Interviewer: A phenylalanine on one of the target's helices meets both main helices of the binder. What are these two proteins?

Designer: The target is a bacterial protein containing a glutamine synthetase C-terminal domain, and its partner is a 70-residue minibinder. The structures and outcomes here are all computed predictions, and none has been measured.

Interviewer: The target's sequence is: MLSRFYPAKKLIIVPTAIKYQTALITNAQGLKDIFGKDFKSIAKEQLDLIKVISEHITAIKSKTKKMIEARKKANKIDDVEKKALAYCDKVKPFFDEIRYHCDKLEIMVDDELWPLSKYREMLFTR

The binder starts as: ESIEEIMKEVIDSAETVEELFAMLEDLEEVEKKARKQGKKKVVPKIKPVKKAIRQLLAKLADIDEEEIDD

Predicted structure:
């Protein structure tokens, strides 16, 4: 019998998404080698996924850099009320934006890695 | 190589996670300082920021939210 819970610490979502994208790229190259001129129509779904994954990863990295810069500016503020307001107005929006892109990547990875979804394994381990 | 790129991304993600934990500590100090100054309106403004950080940590590191509250 498997344990009731796996530890929550797993691979970080961005490296996991890149690993999955690499598999998609390898598959697409194989389809190109087999089908030649028909390749793009046959591999359309894989090519679309590769592109969307790259867009989310790019957004995560860009917004993370901007979030770190916004944090540095907020931390220079001495007044506690003004510092808290800077975190609310200038830093917090980046957390929500980054999480949105992470959520989208997680759905893509989970859909392709079914049947090992977290919820089904939790049901079996009680 | 592909493996080296993944390792770089793991390191970059770990640095971001450390930044987020440090931010939670900074915000707890802001709350403590605000309470000592009698500025109670600051605490409700900080609470949703801390929640957003914990939610992001759960996604970046696949960490249970329960562990983050430690």
């Amino acid at each position: 019998m498997l344990s009731r819970f796996y530890p929550a610490k797993k691979l970080i979502i961005v490296p996991t998404a890149i690993k999955y994208q690499t598999a998609l790229i390898t598959n697409a190259q194989g389809l190109k080698d087999i089908f030649g001129k028909d390749f793009k129509s046959i591999a359309k779904e894989q090519l679309d996924l590769i592109k969307v994954i790259s867009e989310h990863i790019t957004a995560i990295k860009s917004k993370t850099k901007k979030m770190i810069e916004a944090r540095k500016k907020a931390n220079k503020i001495d007044d506690v009320e003004k510092k808290a307001l800077a975190y609310c107005d200038k830093v917090k929006p980046f957390f929500d934006e980054i999480r949105y892109h992470c959520d989208k990547l997680e759905i893509m990875v989970d859909d392709e890695l079914w049947p090992l979804s977290k919820y089904r394994e939790m049901l079996f381990t009680r | 190589e592909s493996i080296e790129e993944i390792m770089k991304e793991v390191i970059d993600s770990a640095e971001t996670v450390e930044e987020l934990f440090a931010m939670l500590e900074d915000l707890e100090e802001v709350e403590k300082k605000a309470r000592k100054q009698g500025k109670k309106k600051v605490v409700p403004k900080i609470k949703p920021v801390k929640k957003a950080i914990r939610q992001l940590l759960a996604k970046l590191a696949d960490i249970d939210e329960e562990e983050i509250d430690d």

The first trial puts glutamate in place of the binder's Asp12, isoleucine in place of Val42 and glycine in place of Ile53. How does it fare?

Designer: It scores above the start and becomes the current lead. On helix 1, Glu12 forms a salt bridge with the target's Lys61 that the shorter aspartate lacked. On helix 2, Ile42 extends its packing from the target's Glu81 to Ala84 and Leu85, while Gly53 largely gives up that phenylalanine, Phe95. The extra reach plausibly helps, though no substitution is isolated.

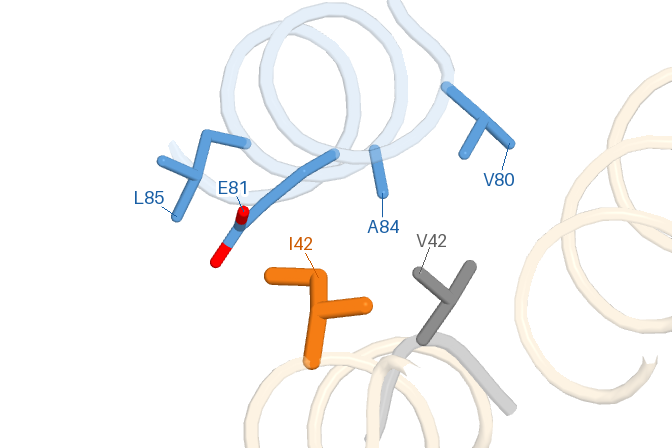
Isoleucine in place of Val42, with the old side chain gray, the new one orange and the target's Glu81, Ala84 and Leu85 blue. In every panel, a dashed line is a polar contact in that particular model; only those that persist from model to model count as bonds in the text.

Interviewer: What about methionine in place of Glu1, lysine in place of Glu12, glycine in place of Ala14 and isoleucine in place of Ala52?

Designer: Predicted affinity is lower. Lys12 sets a positive charge beside the target's Lys61, probably turning attraction into repulsion. Ile52, on helix 2, keeps the target's Phe95 but trades Lys92 for Asp96. Met1 adds packing on the target's Ile18 and Thr22, evidently too little to compensate.

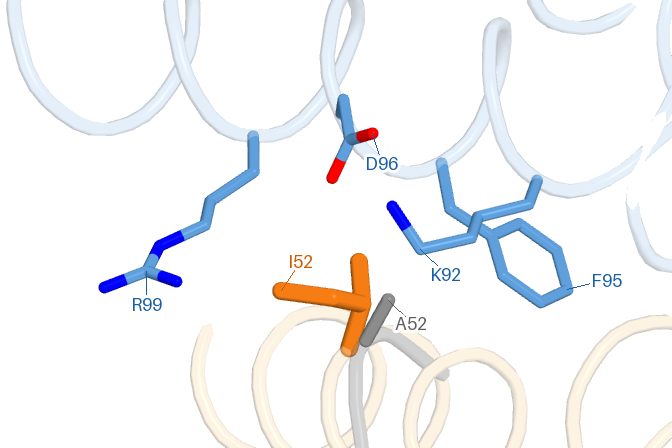
Isoleucine in place of Ala52, near the target's Lys92, Phe95 and Asp96.

Interviewer: And threonine in place of Ser13, isoleucine in place of Glu19, tyrosine in place of Phe21 and isoleucine in place of Val49?

Designer: That scores level with the current lead, which stays. Ile49, on helix 2, covers the same target patch as valine: Tyr87, Cys88, Lys92 and Phe95. On helix 1, Ile19 loses the salt bridge to the target's Arg71, while Thr13 settles against the target's Ile12. Either that bridge is dispensable or the changes offset each other.

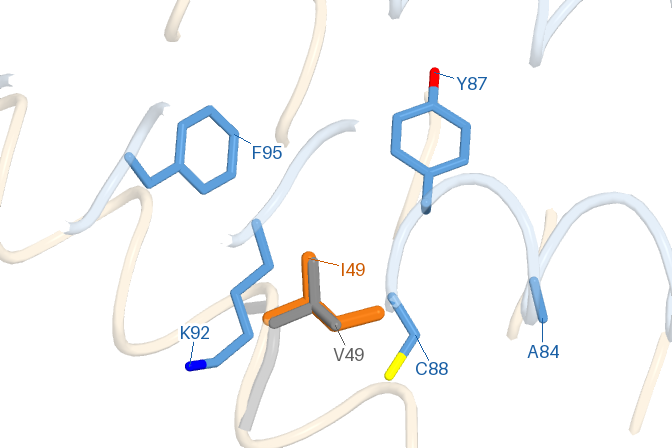
Isoleucine in place of Val49, beside the target's Tyr87, Cys88, Lys92 and Phe95.

Interviewer: Next come isoleucine in place of Gln55, isoleucine in place of Leu60 and lysine in place of Glu67.

Designer: Predicted affinity is essentially unchanged. On helix 2, Ile55 still lies against the target's Arg99 but cannot hydrogen-bond to it. Ile60 leaves the target's Cys102 and makes a backbone hydrogen bond with its Ile13, while Lys67, on helix 3, reaches the target's Tyr6. The exchanges appear to balance.

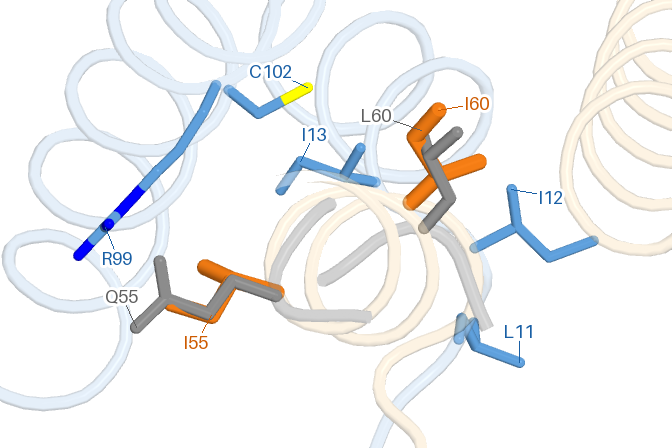
Isoleucine in place of both Leu60 and Gln55, with the target's Ile13, Arg99 and Cys102.

Interviewer: What happens with methionine in place of Leu20, tyrosine in place of Asp26, phenylalanine in place of Leu56 and leucine in place of Ile63?

Designer: The design scores far below the current lead, with no reliable bound arrangement. In the lead, Leu20 and Leu56 meet the target's Phe95 from different helices, and Asp26 pairs with its Arg71. Reshaping that hydrophobic center while removing a charge pair may be too disruptive.

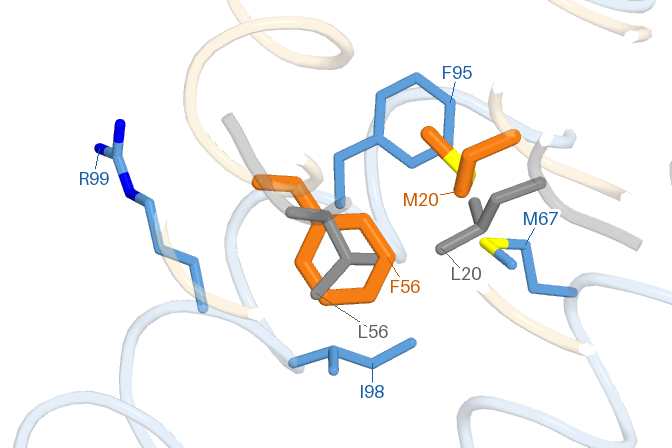
Phenylalanine in place of Leu56 and methionine in place of Leu20, around the target's Met67, Phe95 and Ile98.

Interviewer: Consider lysine in place of Glu19, glycine in place of Ala34, threonine in place of Ala52 and methionine in place of Gln55.

Designer: The modelled interaction gets much weaker, and the binder's placement is uncertain. Lys19 would bring a like charge toward the target's Arg71, possibly worse than merely losing the bridge. Glycine could loosen helix 1 where Ala34 touches the target's Val80, and Met55 forfeits the hydrogen bond to its Arg99.

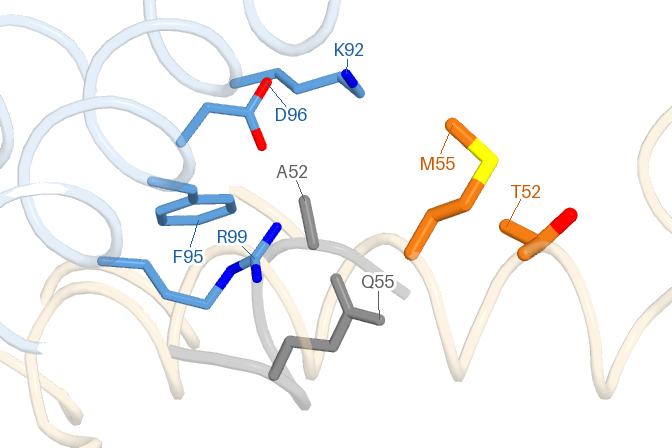
Threonine in place of Ala52 and methionine in place of Gln55, overlaid on the earlier pose near the target's Phe95 and Arg99.

Interviewer: How about leucine in place of each of Phe21, Pro48 and Ile63?

Designer: It scores about the same as the current lead. All three sit at the fringe: Leu21 grazes the target's Tyr6, Leu48 its Lys92, and Leu63, in a loop, its Phe5 and Tyr6. Such glancing contacts probably bury little surface. Leu63 also looks an unlikely cause of the earlier collapse that included it.

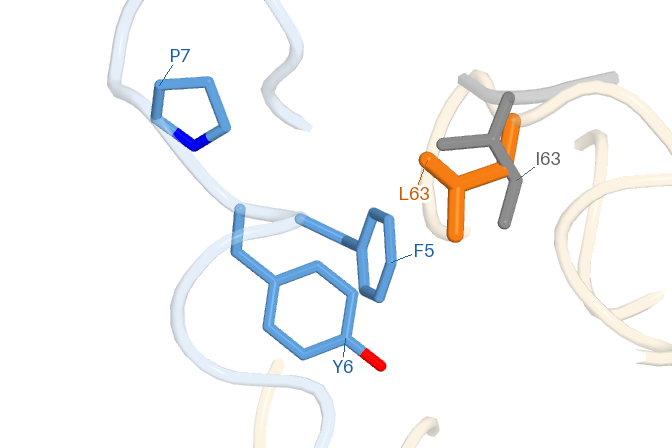
Leucine in place of Ile63, near the target's Phe5 and Tyr6.

Interviewer: Then arginine in place of Glu9, leucine in place of Val17, glutamate in place of Leu27 and threonine in place of Val49?

Designer: Predicted affinity is far lower, and no dependable complex emerges. Glu9, on helix 1, pairs with the target's Lys61, which arginine would be expected to repel. Leu27 and Val49 both rest on the target's Tyr87, so their replacements would push polar groups into hydrophobic packing. Any of these could contribute.

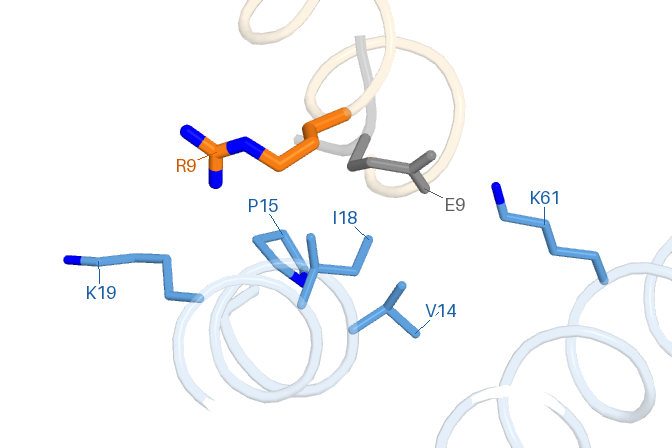
Arginine in place of Glu9, overlaid on the earlier pose beside the target's Pro15, Ile18 and Lys61.

Interviewer: What of glutamate in place of Met23, tryptophan in place of Pro48 and arginine in place of Lys59?

Designer: The modelled interaction holds roughly steady. Glu23, on helix 1, retains methionine's packing on the target's Met67, Arg71 and Phe95 but loses Ile68. On helix 2, Trp48 gains packing on the target's Cys88 and Lys92. Arg59 preserves the salt bridges to the target's Asp103 and Glu106 but approaches the like-charged Arg99. Gains and losses may cancel.

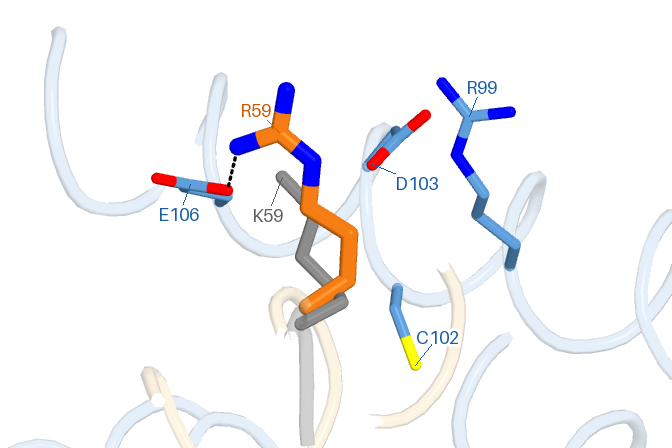
Arginine in place of Lys59, among the target's Arg99, Asp103 and Glu106.

Interviewer: And threonine in place of Ala22, tyrosine in place of Ala34 and glycine in place of Val49?

Designer: This scores far below the current lead and finds no convincing placement. Glycine removes the side chain covering the target's patch from Tyr87 to Phe95, and it favors helices poorly. Tyr34 might also crowd the target's Val80, so the blame cannot be assigned.

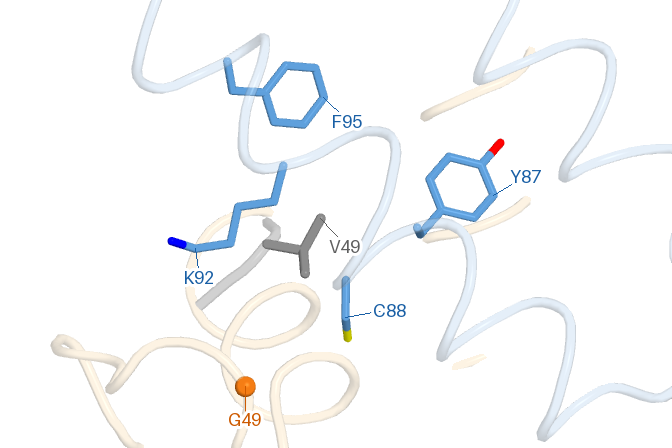
Glycine in place of Val49, overlaid on the earlier pose by the target's Tyr87, Cys88 and Phe95.

Interviewer: Now take methionine in place of Ile11, glutamate in place of Asp26, alanine in place of Lys59 and methionine in place of Ala61.

Designer: The modelled interaction gets stronger, making this the current lead. Glu26, on helix 1, keeps the salt bridge to the target's Arg71 and the hydrogen bonds to its Asn75 and Tyr87. Nearby, the binder's Met23 regains that tyrosine. Met61, ending helix 2, picks up the target's Tyr6, while Met11 makes no lasting target contact. Ala59 surrenders the bridges to the target's Asp103 and Glu106, so those seem expendable. The credit belongs to the set.

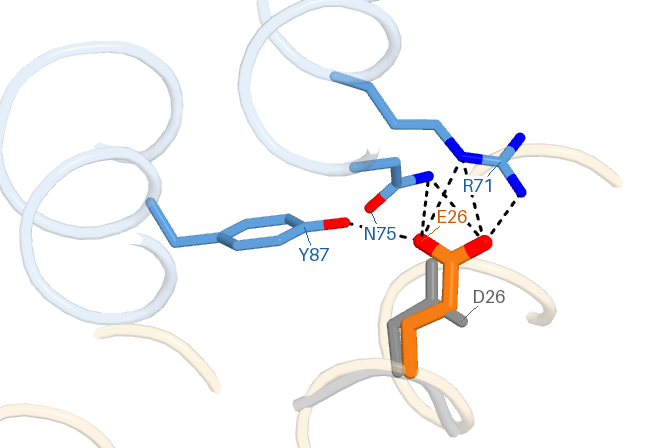
Glutamate in place of Asp26, with the target's Arg71, Asn75 and Tyr87.

Interviewer: From there, what about tyrosine in place of Glu26, valine in place of Ala59, phenylalanine in place of Met61 and valine in place of Ile68?

Designer: Predicted affinity is lower. Tyr26 hydrogen-bonds to the target's Lys83 but abandons Arg71, and the binder's Val30 loses its packing, perhaps displaced by the ring. Phe61 moves from the target's Tyr6 to its Ile12. Val59 adds contact with the target's Arg99 and Cys102, apparently without making up the loss.

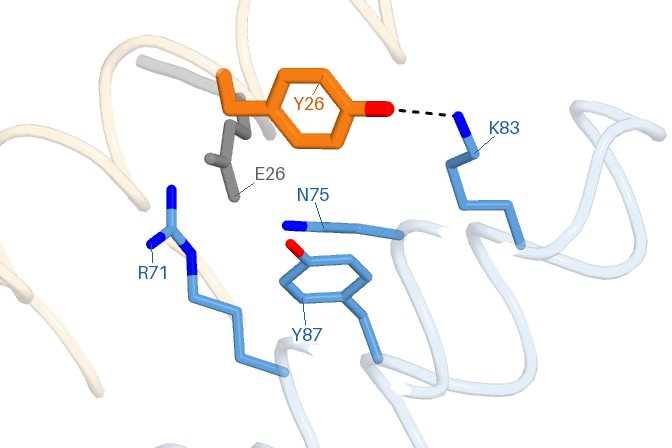
Tyrosine in place of Glu26, near the target's Arg71, Lys83 and Tyr87.

Interviewer: Suppose there is tryptophan in place of each of Ser13, Glu26, Ala52 and Met61.

Designer: It scores far below the current lead, and the binder shifts. Trp13 spreads across the target's Ile12, Val14, Pro15, Ile60 and Thr64, but the binder's Ile6 loses the target's Ile18 and Lys19. Trp26 gives up the Arg71 bridge, and Trp52 reaches nothing new. The rings probably force the helices out of their fit.

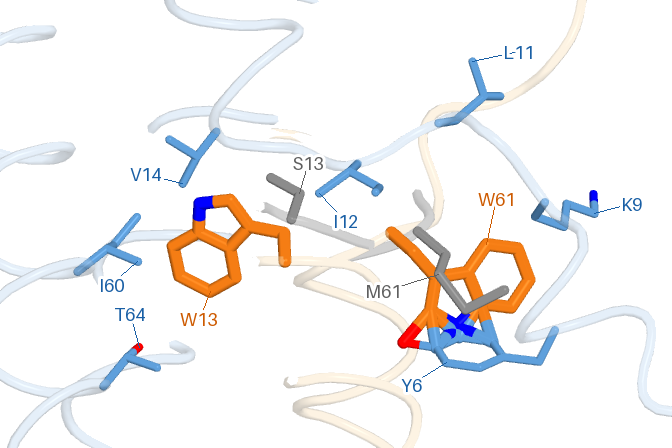
Tryptophan in place of Ser13 and Met61, near the target's Tyr6, Ile12, Val14 and Thr64.

Interviewer: How do glutamate in place of Gln55, tyrosine in place of Ala59, glutamate in place of Leu60 and phenylalanine in place of Glu67 do?

Designer: The modelled interaction gets much weaker, leaving no trustworthy structure. Glu60 would put a charge where leucine rests on the target's Cys102, and Tyr59 might crowd that area. Glu55 could in principle pair with the target's Arg99, so these explanations are tentative.

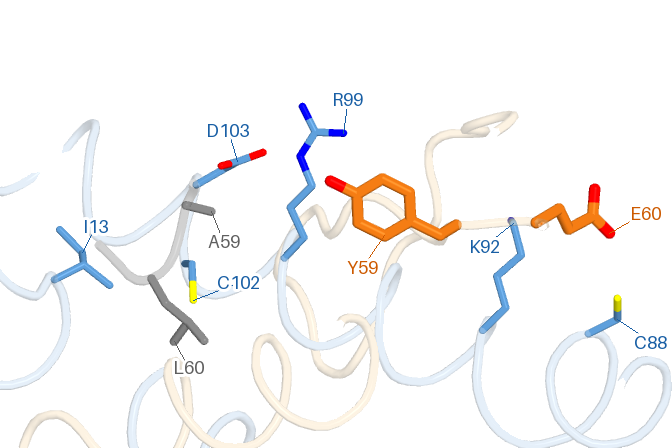
Tyrosine in place of Ala59 and glutamate in place of Leu60, overlaid on the earlier pose near the target's Ile13, Arg99 and Cys102.

Interviewer: What about glutamate in place of Ile6, isoleucine in place of Val30 and isoleucine in place of Val49?

Designer: Predicted affinity stays about level. Early in helix 1, Glu6 exchanges packing on the target's Ile18 for a salt bridge with its Lys19, seemingly an even trade. Ile30 additionally reaches the target's Tyr87, and Ile49 again matches valine's contacts.

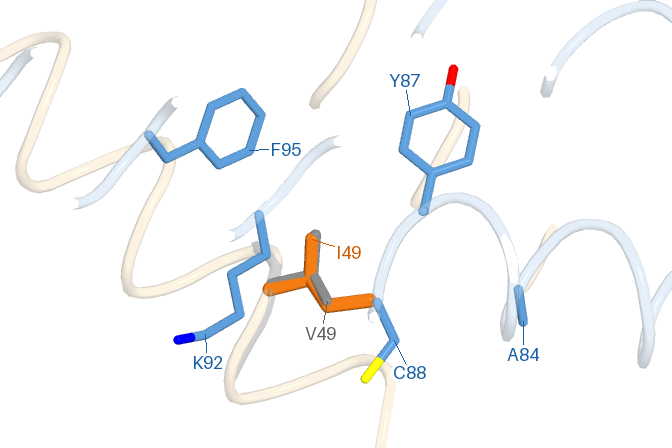
Isoleucine in place of Val49, with the target's Ala84, Tyr87 and Phe95.

Interviewer: And glutamate in place of Ile6 and isoleucine in place of Val49, this time with serine in place of Ala52?

Designer: That also scores alongside the current lead. Ser52 keeps alanine's packing and adds hydrogen bonds to the target's Lys92 and Asp96. They may only repay the cost of stripping water from those polar groups.

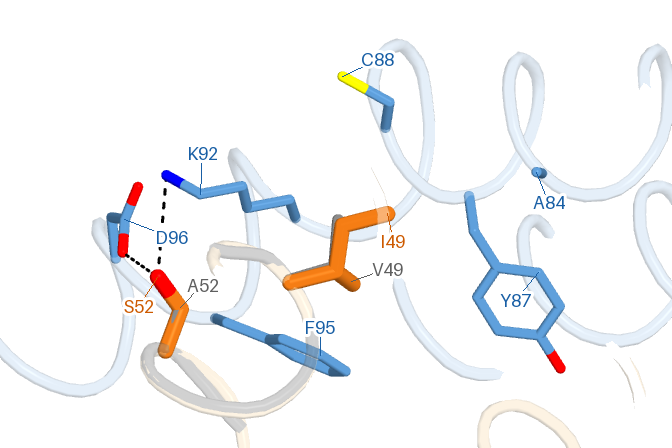
Isoleucine in place of Val49 and serine in place of Ala52, beside the target's Lys92, Phe95 and Asp96.

Interviewer: What comes of methionine in place of Glu9, leucine in place of Ala59 and tryptophan in place of Met61?

Designer: Predicted affinity is much lower, and the binder moves. Met9 touches the target's Ile18 and Ile57 but cannot pair with its Lys61. Leu59 leans on the target's Arg99, Trp61 loses the target's Tyr6, and the binder's Leu60 loses its backbone hydrogen bond. Weakening both helices' holds together may explain the movement.

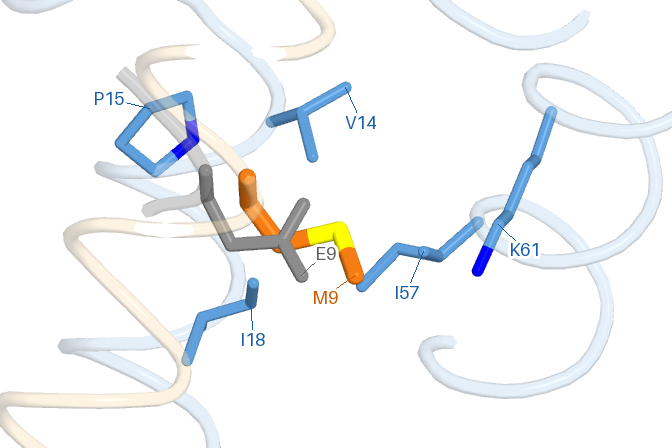
Methionine in place of Glu9, near the target's Ile18, Ile57 and Lys61.

Interviewer: Which design is best overall?

Designer: The current lead, which scores above the start with a confidently predicted interface. It carries Glu12, Ile42 and Gly53 from the first trial, plus Met11, Glu26, Ala59 and Met61 from the eleventh.

Its sequence is: ESIEEIMKEVMESAETVEELFAMLEELEEVEKKARKQGKKKIVPKIKPVKKAGRQLLAALMDIDEEEIDD

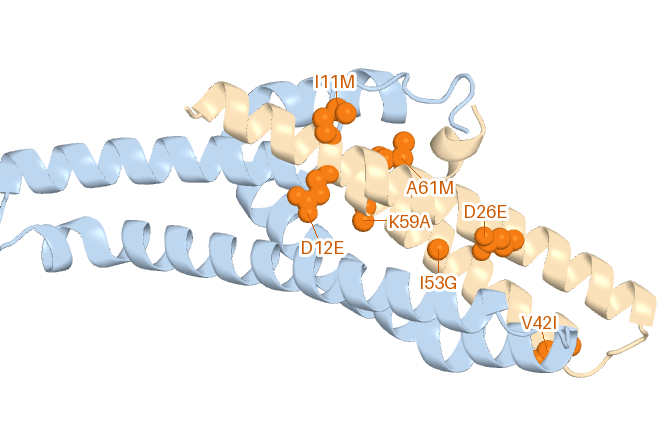
The final complex, with the target pale blue, the binder pale orange and side chains that differ from the start as orange spheres.

Interviewer: So what does this target want from a binder?

Designer: The predictions favor a hydrophobic center, with the binder's Leu20, Met23, Leu27, Val49 and Leu56 covering the target's Phe95 and Tyr87, and Ile42 extending the packing to its Leu85. Binder position 49 suits valine or isoleucine, and 52 suits alanine or serine. Around that center they favor acids, at binder positions 9 and 12 for the target's Lys61 and at 26 for its Arg71. Toward the end of helix 2, they favor leucine or isoleucine at 60 and methionine at 61, with alanine sufficient at 59.

They disfavor positive charges at binder positions 9, 12 and 19, aromatic rings at 26 and 61, and threonine or glycine at 49. Because the substitutions come in groups, each of these preferences remains an inference.